The target is the abortive infection protein-like C-terminal domain-containing protein from Edaphobacter lichenicola.

Target sequence: MQQIVHDRDLKGVHLEFDRIFANLESDPAAAVTASCALLEALFKTYIADKKLTLPSDQSILPLWKVVRSHLQLDPADMQDEGLKKILSGLASIVDGIASLRTKRGSAHGHDGRTSFRLEPRHARLASHGAFTLATFFIEVAETKKARQ

Starting minibinder sequence: SIEEELEEGEEIAKSFGSEEAREAFEKILKILEKAANDPDADPEEVFDEIKEVLDEFEDTDSFKEQLRLIVQGFMLFFKVFEAREEEKEEEEEQ

Co-folded model of the target and the binder:
């Protein structure tokens, strides 16, 4: 009876996977944007499910900060030095690649002066980073919930 | 390699706690195994078949299993087809 709510949340995730696939070869910048949007959709779904407050800046890093704090995954709180590095690295990888593409899109002027153009391999790097973080996030989110 | 990705997929299928989620992932795995053996398989058609499995999935008990199924299913698709593309490029350059 509550499947409609879960289906609606999951369709946002489906849409971003579809966008990654559609753009990976032909428009790597769009695929990188979709990879970031995938993580943003997952984080927003978690925040809504846990009734947390959305940050005013709803880009990937502010959303991740809310989620990781709630999950107790802040690198500063980790006892394992390797795990600290991995968690910090994953968020930085996706944000770094997304940062190579301006938020204002290429059709609006300044992007033509960028010396770097994203290639399919960069989009694959971003999407793999997003998938890895998404998988880990889902596993931790449900494990922590079950303990409570 | 394609074989390594499919073997990882088999291990992932065993990890699902919900029988419904495991059966859905096994359908995805079979779709990808068939595509791996068909050099003419169209990635868009395969992706759509996977979307249909995920769209028809009904699991009433575990939000984790539903999200994991979606993420793992699409991840396996990307990994298999990237491995397939890399193997084709290596063969053409030899």
């Amino acid at each position: 009876m509550q499947q409609i709510v879960h289906d609606r949340d999951l369709k946002g995730v489906h849409l971003e996977f579809d966008r990654i696939f559609a753009n990976l070869e032909s428009d790597p910048a769009a695929a990188v944007t979709a990879s970031c949007a995938l993580l943003e959709a997952l984080f927003k779904t978690y925040i809504a499910d846990k009734k947390l407050t959305l940050p005013s800046d709803q880009s990937i890093l502010p959303l991740w900060k809310v989620v990781r704090s709630h999950l107790q995954l802040d690198p500063a709180d980790m006892q394992d030095e390797g795990l600290k590095k991995i968690l910090s690295g994953l968020a930085s990888i996706v944000d770094g690649i997304a940062s190579l593409r301006t938020k204002r899109g290429s059709a609006h002027g300044h992007d033509g002066r960028t010396s770097f153009r994203l290639e399919p391999r960069h989009a694959r790097l971003a999407s793999h980073g997003a998938f890895t973080l998404a998988t880990f996030f889902i596993e931790v989110a449900e494990t922590k919930k079950a303990r409570q | 390699s394609i074989e390594e990705e499919l073997e990882e997929g088999e291990e992932i299928a065993k990890s699902f706690g919900s029988e419904e989620a495991r059966e859905a992932f096994e359908k995805i795995l079979k779709i990808l195994e068939k595509a791996a053996n068909d050099p003419d398989a169209d990635p868009e058609e395969v992706f759509d078949e996977i979307k249909e499995v995920l769209d028809e999935f009904e699991d009433t008990d575990s939000f984790k299993e539903q999200l994991r199924l979606i993420v793992q299913g699409f991840m396996l698709f990307f990994k298999v087809f990237e491995a397939r593309e890399e193997e084709k490029e290596e063969e053409e350059e030899q």

All structures and outcomes here were computed rather than measured, with each design judged at its predicted binding interface.

The first mutant, with threonine in place of Glu44 in the binder's third helix, ranked about level with the starting design, which remained the baseline. Glutamate had rested against the target's Phe21, whereas the shorter threonine only grazed the ring. That contact apparently contributed little.

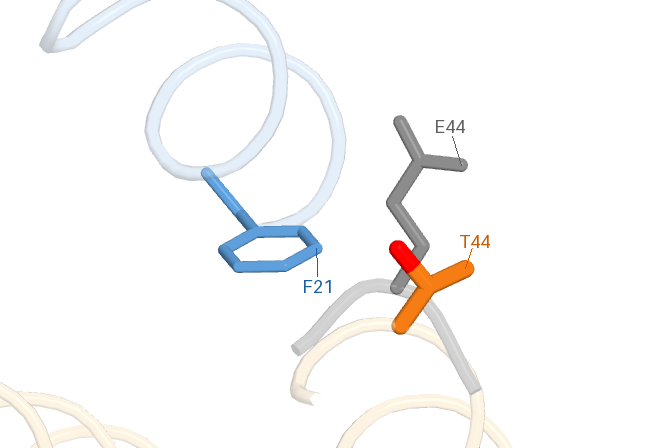
Threonine in place of Glu44 beside target Phe21, with the old side chain gray, the new one orange and target residues blue. Here and below, any dashes link polar atoms that lie close in one sampled model; the description keeps to bonds found in a majority of the models.

With histidine in place of Phe63, in the binder's fourth helix, the design ranked lower and was set aside. Phenylalanine had packed against the target's His6 and Thr45, but the mutant could not be placed reliably, so its contacts were unknown. A smaller, more polar ring may have suited this patch less well.

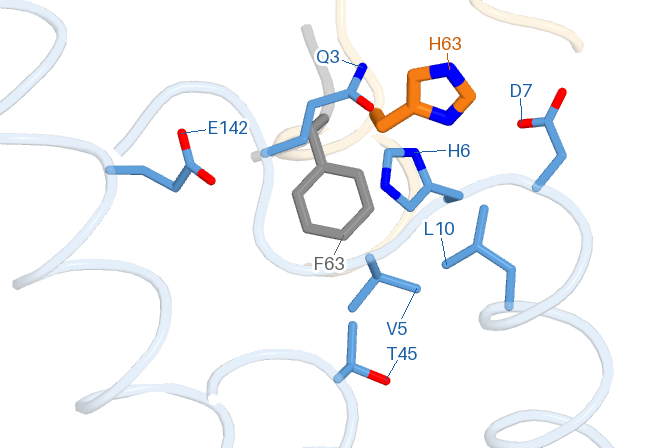
Histidine in place of Phe63, with nearby target residues including His6, Leu10 and Thr45.

Tyrosine in place of Phe47, in the third helix, ranked higher and became the baseline. The ring still packed against the target's Asp18 and Phe21, while the residue now hydrogen-bonded to Asp18 and to the target backbone at Phe17 and Asp18. Elsewhere, the binder's Phe74 gained contact with target His14, and its Phe78 with target Phe17. The added hydroxyl probably helped by finding polar partners without sacrificing aromatic packing.

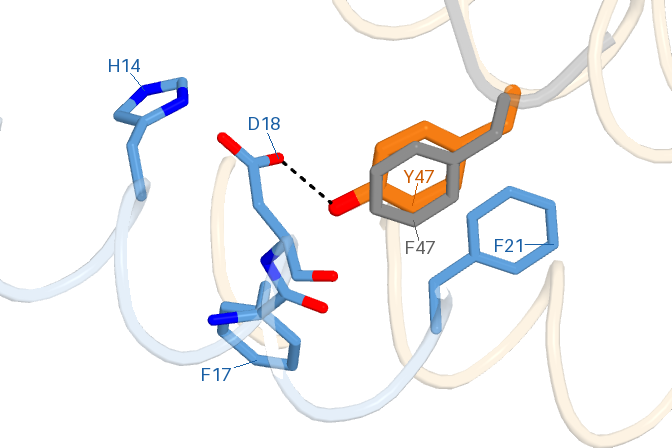
Tyrosine in place of Phe47, with target His14, Phe17, Asp18 and Phe21.

Putting lysine in place of Arg68, in the fourth helix, left the ranking essentially unchanged. Lysine kept the packing on target Ile138 and formed a salt bridge with target Glu142, while the binder's Phe78 lost contact with target Leu24. The new charge pair brought no net advantage, and arginine stayed.

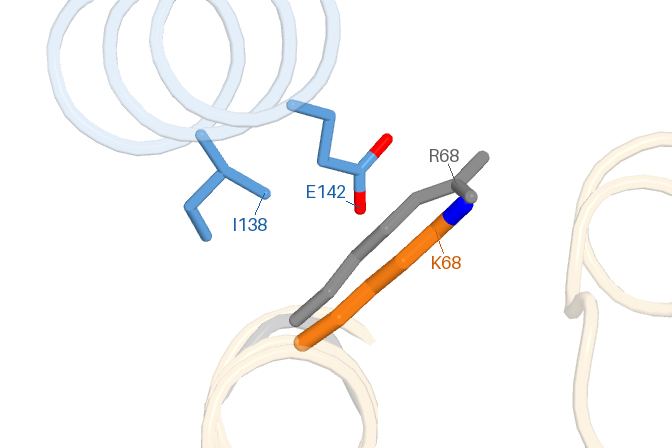
Lysine in place of Arg68, with target Ile138 and Glu142.

A mutant with tyrosine in place of Phe63 ranked alongside the baseline and was not kept. Both rings packed against the target's His6, Leu10 and Thr45. Together with the histidine result, this suggested a preference for a six-membered aromatic ring. Unlike at binder position 47, the hydroxyl gained no hydrogen bond to the target.

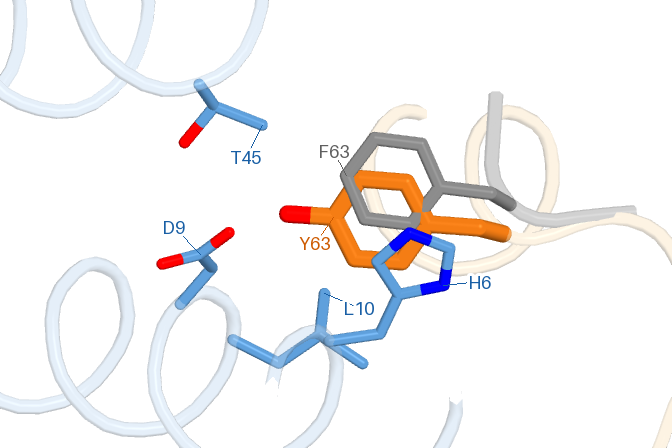
Tyrosine in place of Phe63, with target His6, Asp9, Leu10 and Thr45.

Lysine in place of Glu65, also in the fourth helix, made no appreciable difference. The glutamate had lain near the like-charged target Glu142. Reversing the charge removed that pairing, but lysine made no lasting contact of its own, and the baseline stood.

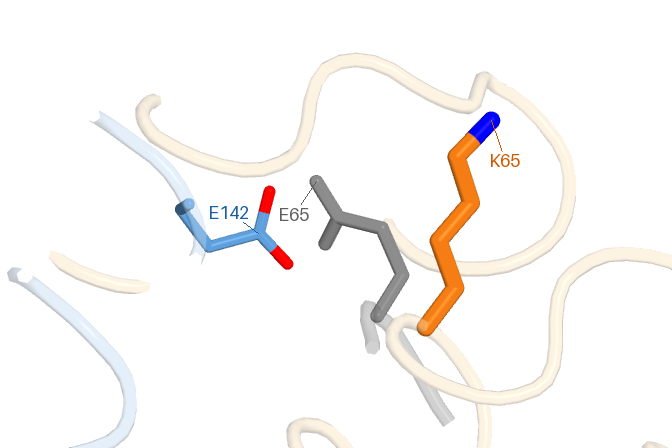
Lysine in place of Glu65, with target Glu142.

The ranking also held steady with lysine in place of Pro43, in the third helix. Either residue packed on target Phe21, lysine presumably through its hydrocarbon stem. The binder's Lys64 no longer lay close to the like-charged target Lys50, but no benefit followed, so proline was retained.

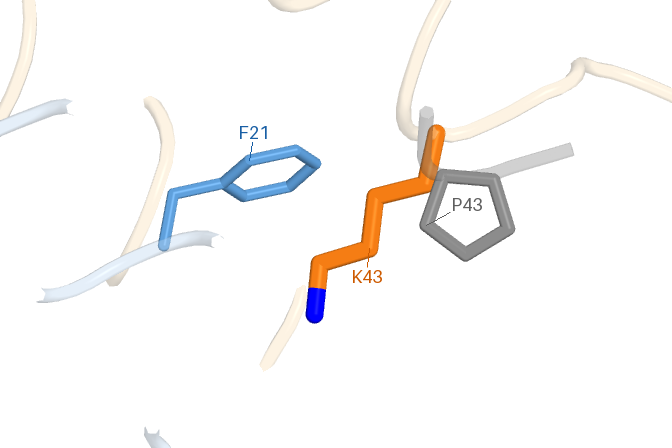
Lysine in place of Pro43, with target Phe21.

With asparagine in place of Arg68, the mutant ranked about the same and was passed over. The shorter, neutral side chain still reached target Ile138, although the binder's Phe78 lost contact with target Phe17. Position 68 seemed to need neither great length nor positive charge.

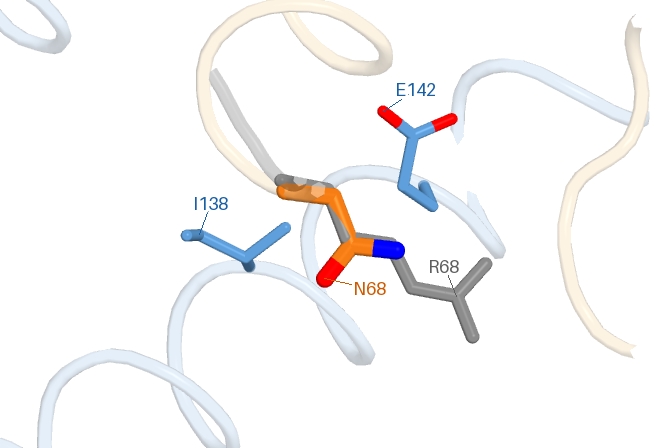
Asparagine in place of Arg68, with target Ile138 and Glu142.

Proline in place of Lys51 ranked far lower and was discarded. Lysine had reached from the third helix to form a salt bridge with target Asp18, and the mutant yielded no dependable model of the complex. Proline carries no charge and lacks the backbone hydrogen that helical bonding requires. A lost bridge, a distorted helix or both could therefore have been responsible.

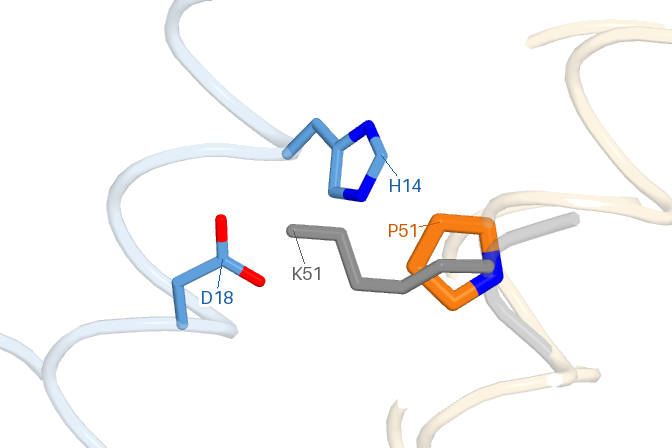
Proline in place of Lys51, with target His14 and Asp18.

The mutant with tryptophan in place of Lys64, in the fourth helix, ranked far higher and became the baseline, joining this mutation to Tyr47. Lysine had hydrogen-bonded to the backbone of target Ala141 but sat near the like-charged target Lys50. Tryptophan instead packed against the target's Thr45, Tyr46, Asp49, Phe137, Ala141 and Glu142, and hydrogen-bonded to Asp49.

Neighboring binder residues also gained contacts: Glu65 with target Glu142, Arg68 with target Glu139, and Gln72 with target Thr135. The broad indole ring likely suited this mixed surface because it could cover nonpolar atoms while donating a hydrogen bond.

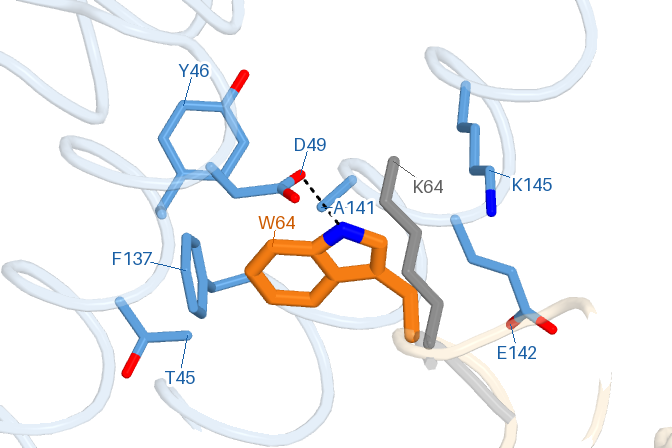
Tryptophan in place of Lys64, with target residues including Thr45, Tyr46, Asp49, Phe137, Ala141 and Glu142.

Serine in place of Asp55, in the third helix, ranked neither higher nor lower to any real degree. Aspartate had only brushed target His14, and serine made no persistent contact, so there seemed little to lose. The baseline kept its aspartate.

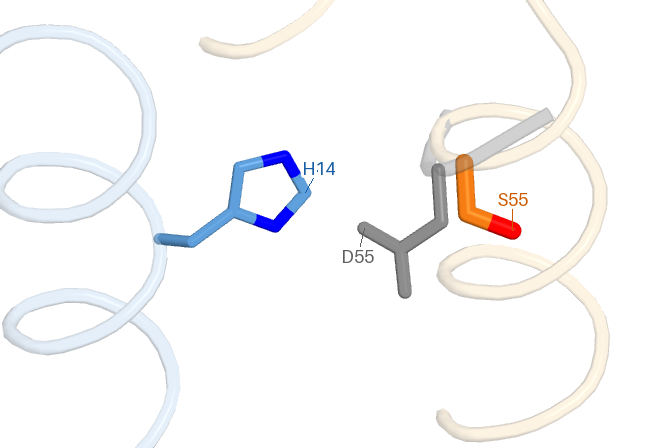
Serine in place of Asp55, with target His14.

Placing leucine in place of Phe77, in the fourth helix, gave a comparable ranking and was not adopted. Leucine packed on target Phe21 as phenylalanine had, suggesting that a nonpolar side chain sufficed here without an aromatic ring.

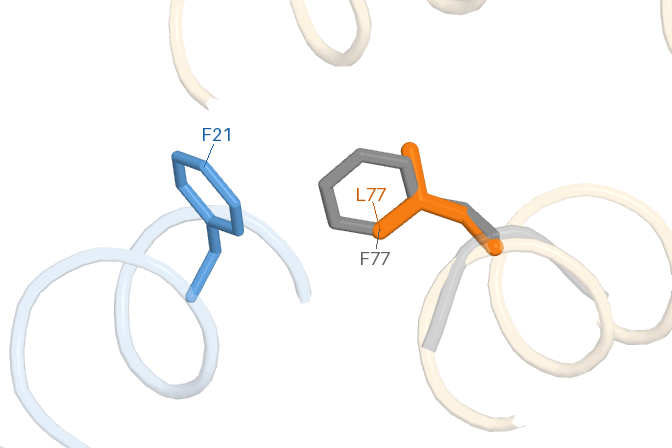
Leucine in place of Phe77, with target Phe21.

Glutamate in place of Leu67 ranked lower, and the leucine stayed. From the fourth helix, it had packed among the target's Leu10, Val13, Leu42 and Ile138. Glutamate only skimmed Val13, Leu42, Ile138 and the acidic Asp9. The binder's Leu54 also lost its packing on target His14, as did its Trp64 on target Asp49. A carboxylate is costly to remove from water and probably fitted this hydrophobic patch poorly.

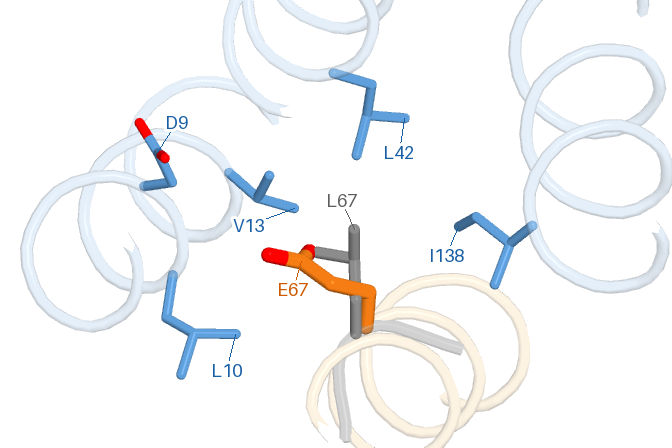
Glutamate in place of Leu67, with target Asp9, Leu10, Val13, Leu42 and Ile138.

With leucine in place of Arg84, farther along the fourth helix, the ranking scarcely moved and the baseline was retained. Neither side chain engaged the target consistently. The binder's Glu65 and Arg68 lost their packing on target Glu142 and Glu139, respectively, at no evident cost.

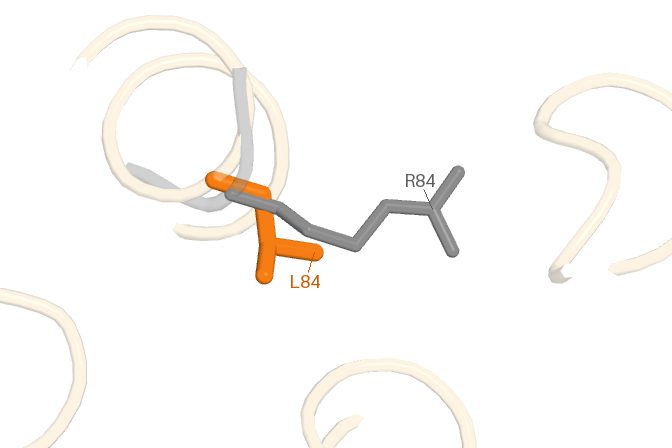
Leucine in place of Arg84, with no target residue near enough to be drawn.

Valine in place of Met75, in the fourth helix, ranked higher and was carried forward with Tyr47 and Trp64. Methionine had packed on target Phe131, whereas valine met both Phe131 and Phe17. The binder's Val71 gained contact with target Ala134, its Arg68 packed on target Glu142, and its Gln72 hydrogen-bonded to target Glu139, although its Glu82 lost contact with target Arg124. The compact side chain may have let the helix settle more snugly against the target.

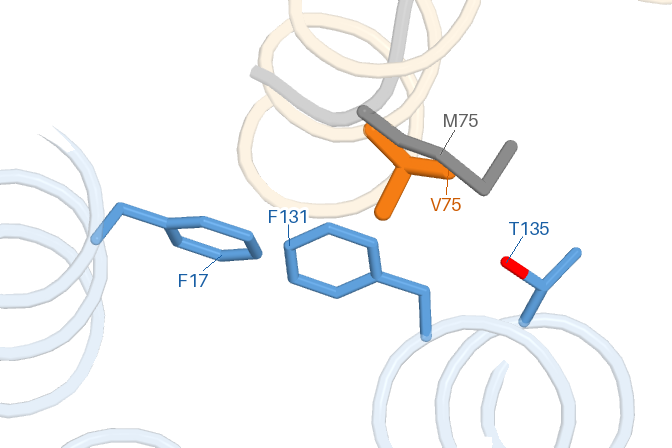
Valine in place of Met75, with target Phe17, Phe131 and Thr135.

A mutant bearing valine in place of Glu44 ranked on a par with the baseline and was not kept. Valine packed on target Phe21, as glutamate had. As with threonine, removing the charge at this position made little difference.

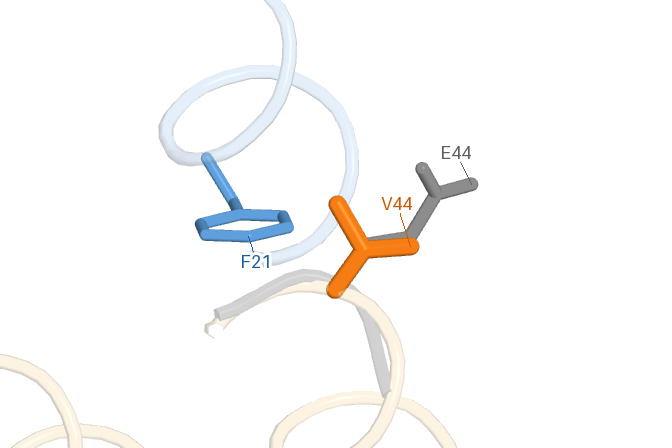
Valine in place of Glu44, with target Phe21.

The best design overall combined tyrosine in place of Phe47, tryptophan in place of Lys64 and valine in place of Met75. It ranked far higher than the starting design, and its interface was predicted with confidence.

Final sequence: SIEEELEEGEEIAKSFGSEEAREAFEKILKILEKAANDPDADPEEVYDEIKEVLDEFEDTDSFWEQLRLIVQGFVLFFKVFEAREEEKEEEEEQ

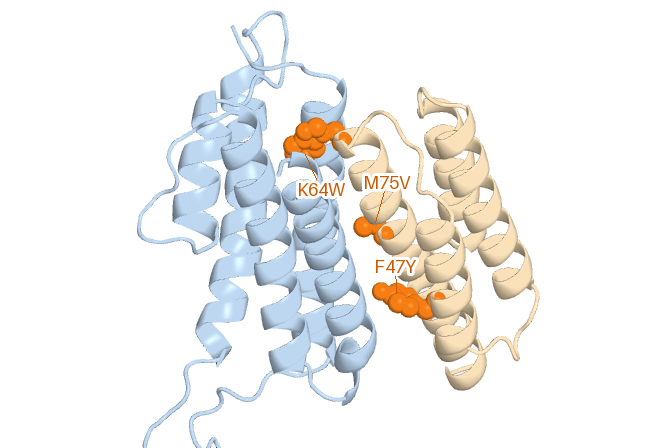
The final complex, with the target pale blue, the binder pale orange and the side chains that differ from the start shown as orange spheres.

The predictions favored a largely hydrophobic face on the binder's fourth helix: phenylalanine or tyrosine at 63 against target His6, Leu10 and Thr45, leucine at 67 against target Leu10, Val13, Leu42 and Ile138, and a compact valine at 75 against target Phe17 and Phe131. The binder's Val71, Phe74 and Phe78 also packed around target Phe17, though they were never varied. Aromatic side chains were especially favored where they could also hydrogen-bond, as binder Tyr47 did with target Asp18 and binder Trp64 with target Asp49.

Binder positions 43, 44, 55, 65, 68, 77 and 84 tolerated the substitutions tried, and improving a charge pairing alone brought no gain. The predictions argued against histidine at 63, an acidic side chain in the hydrophobic patch at 67, and proline at 51, where they favored keeping the helix-compatible lysine that paired with target Asp18.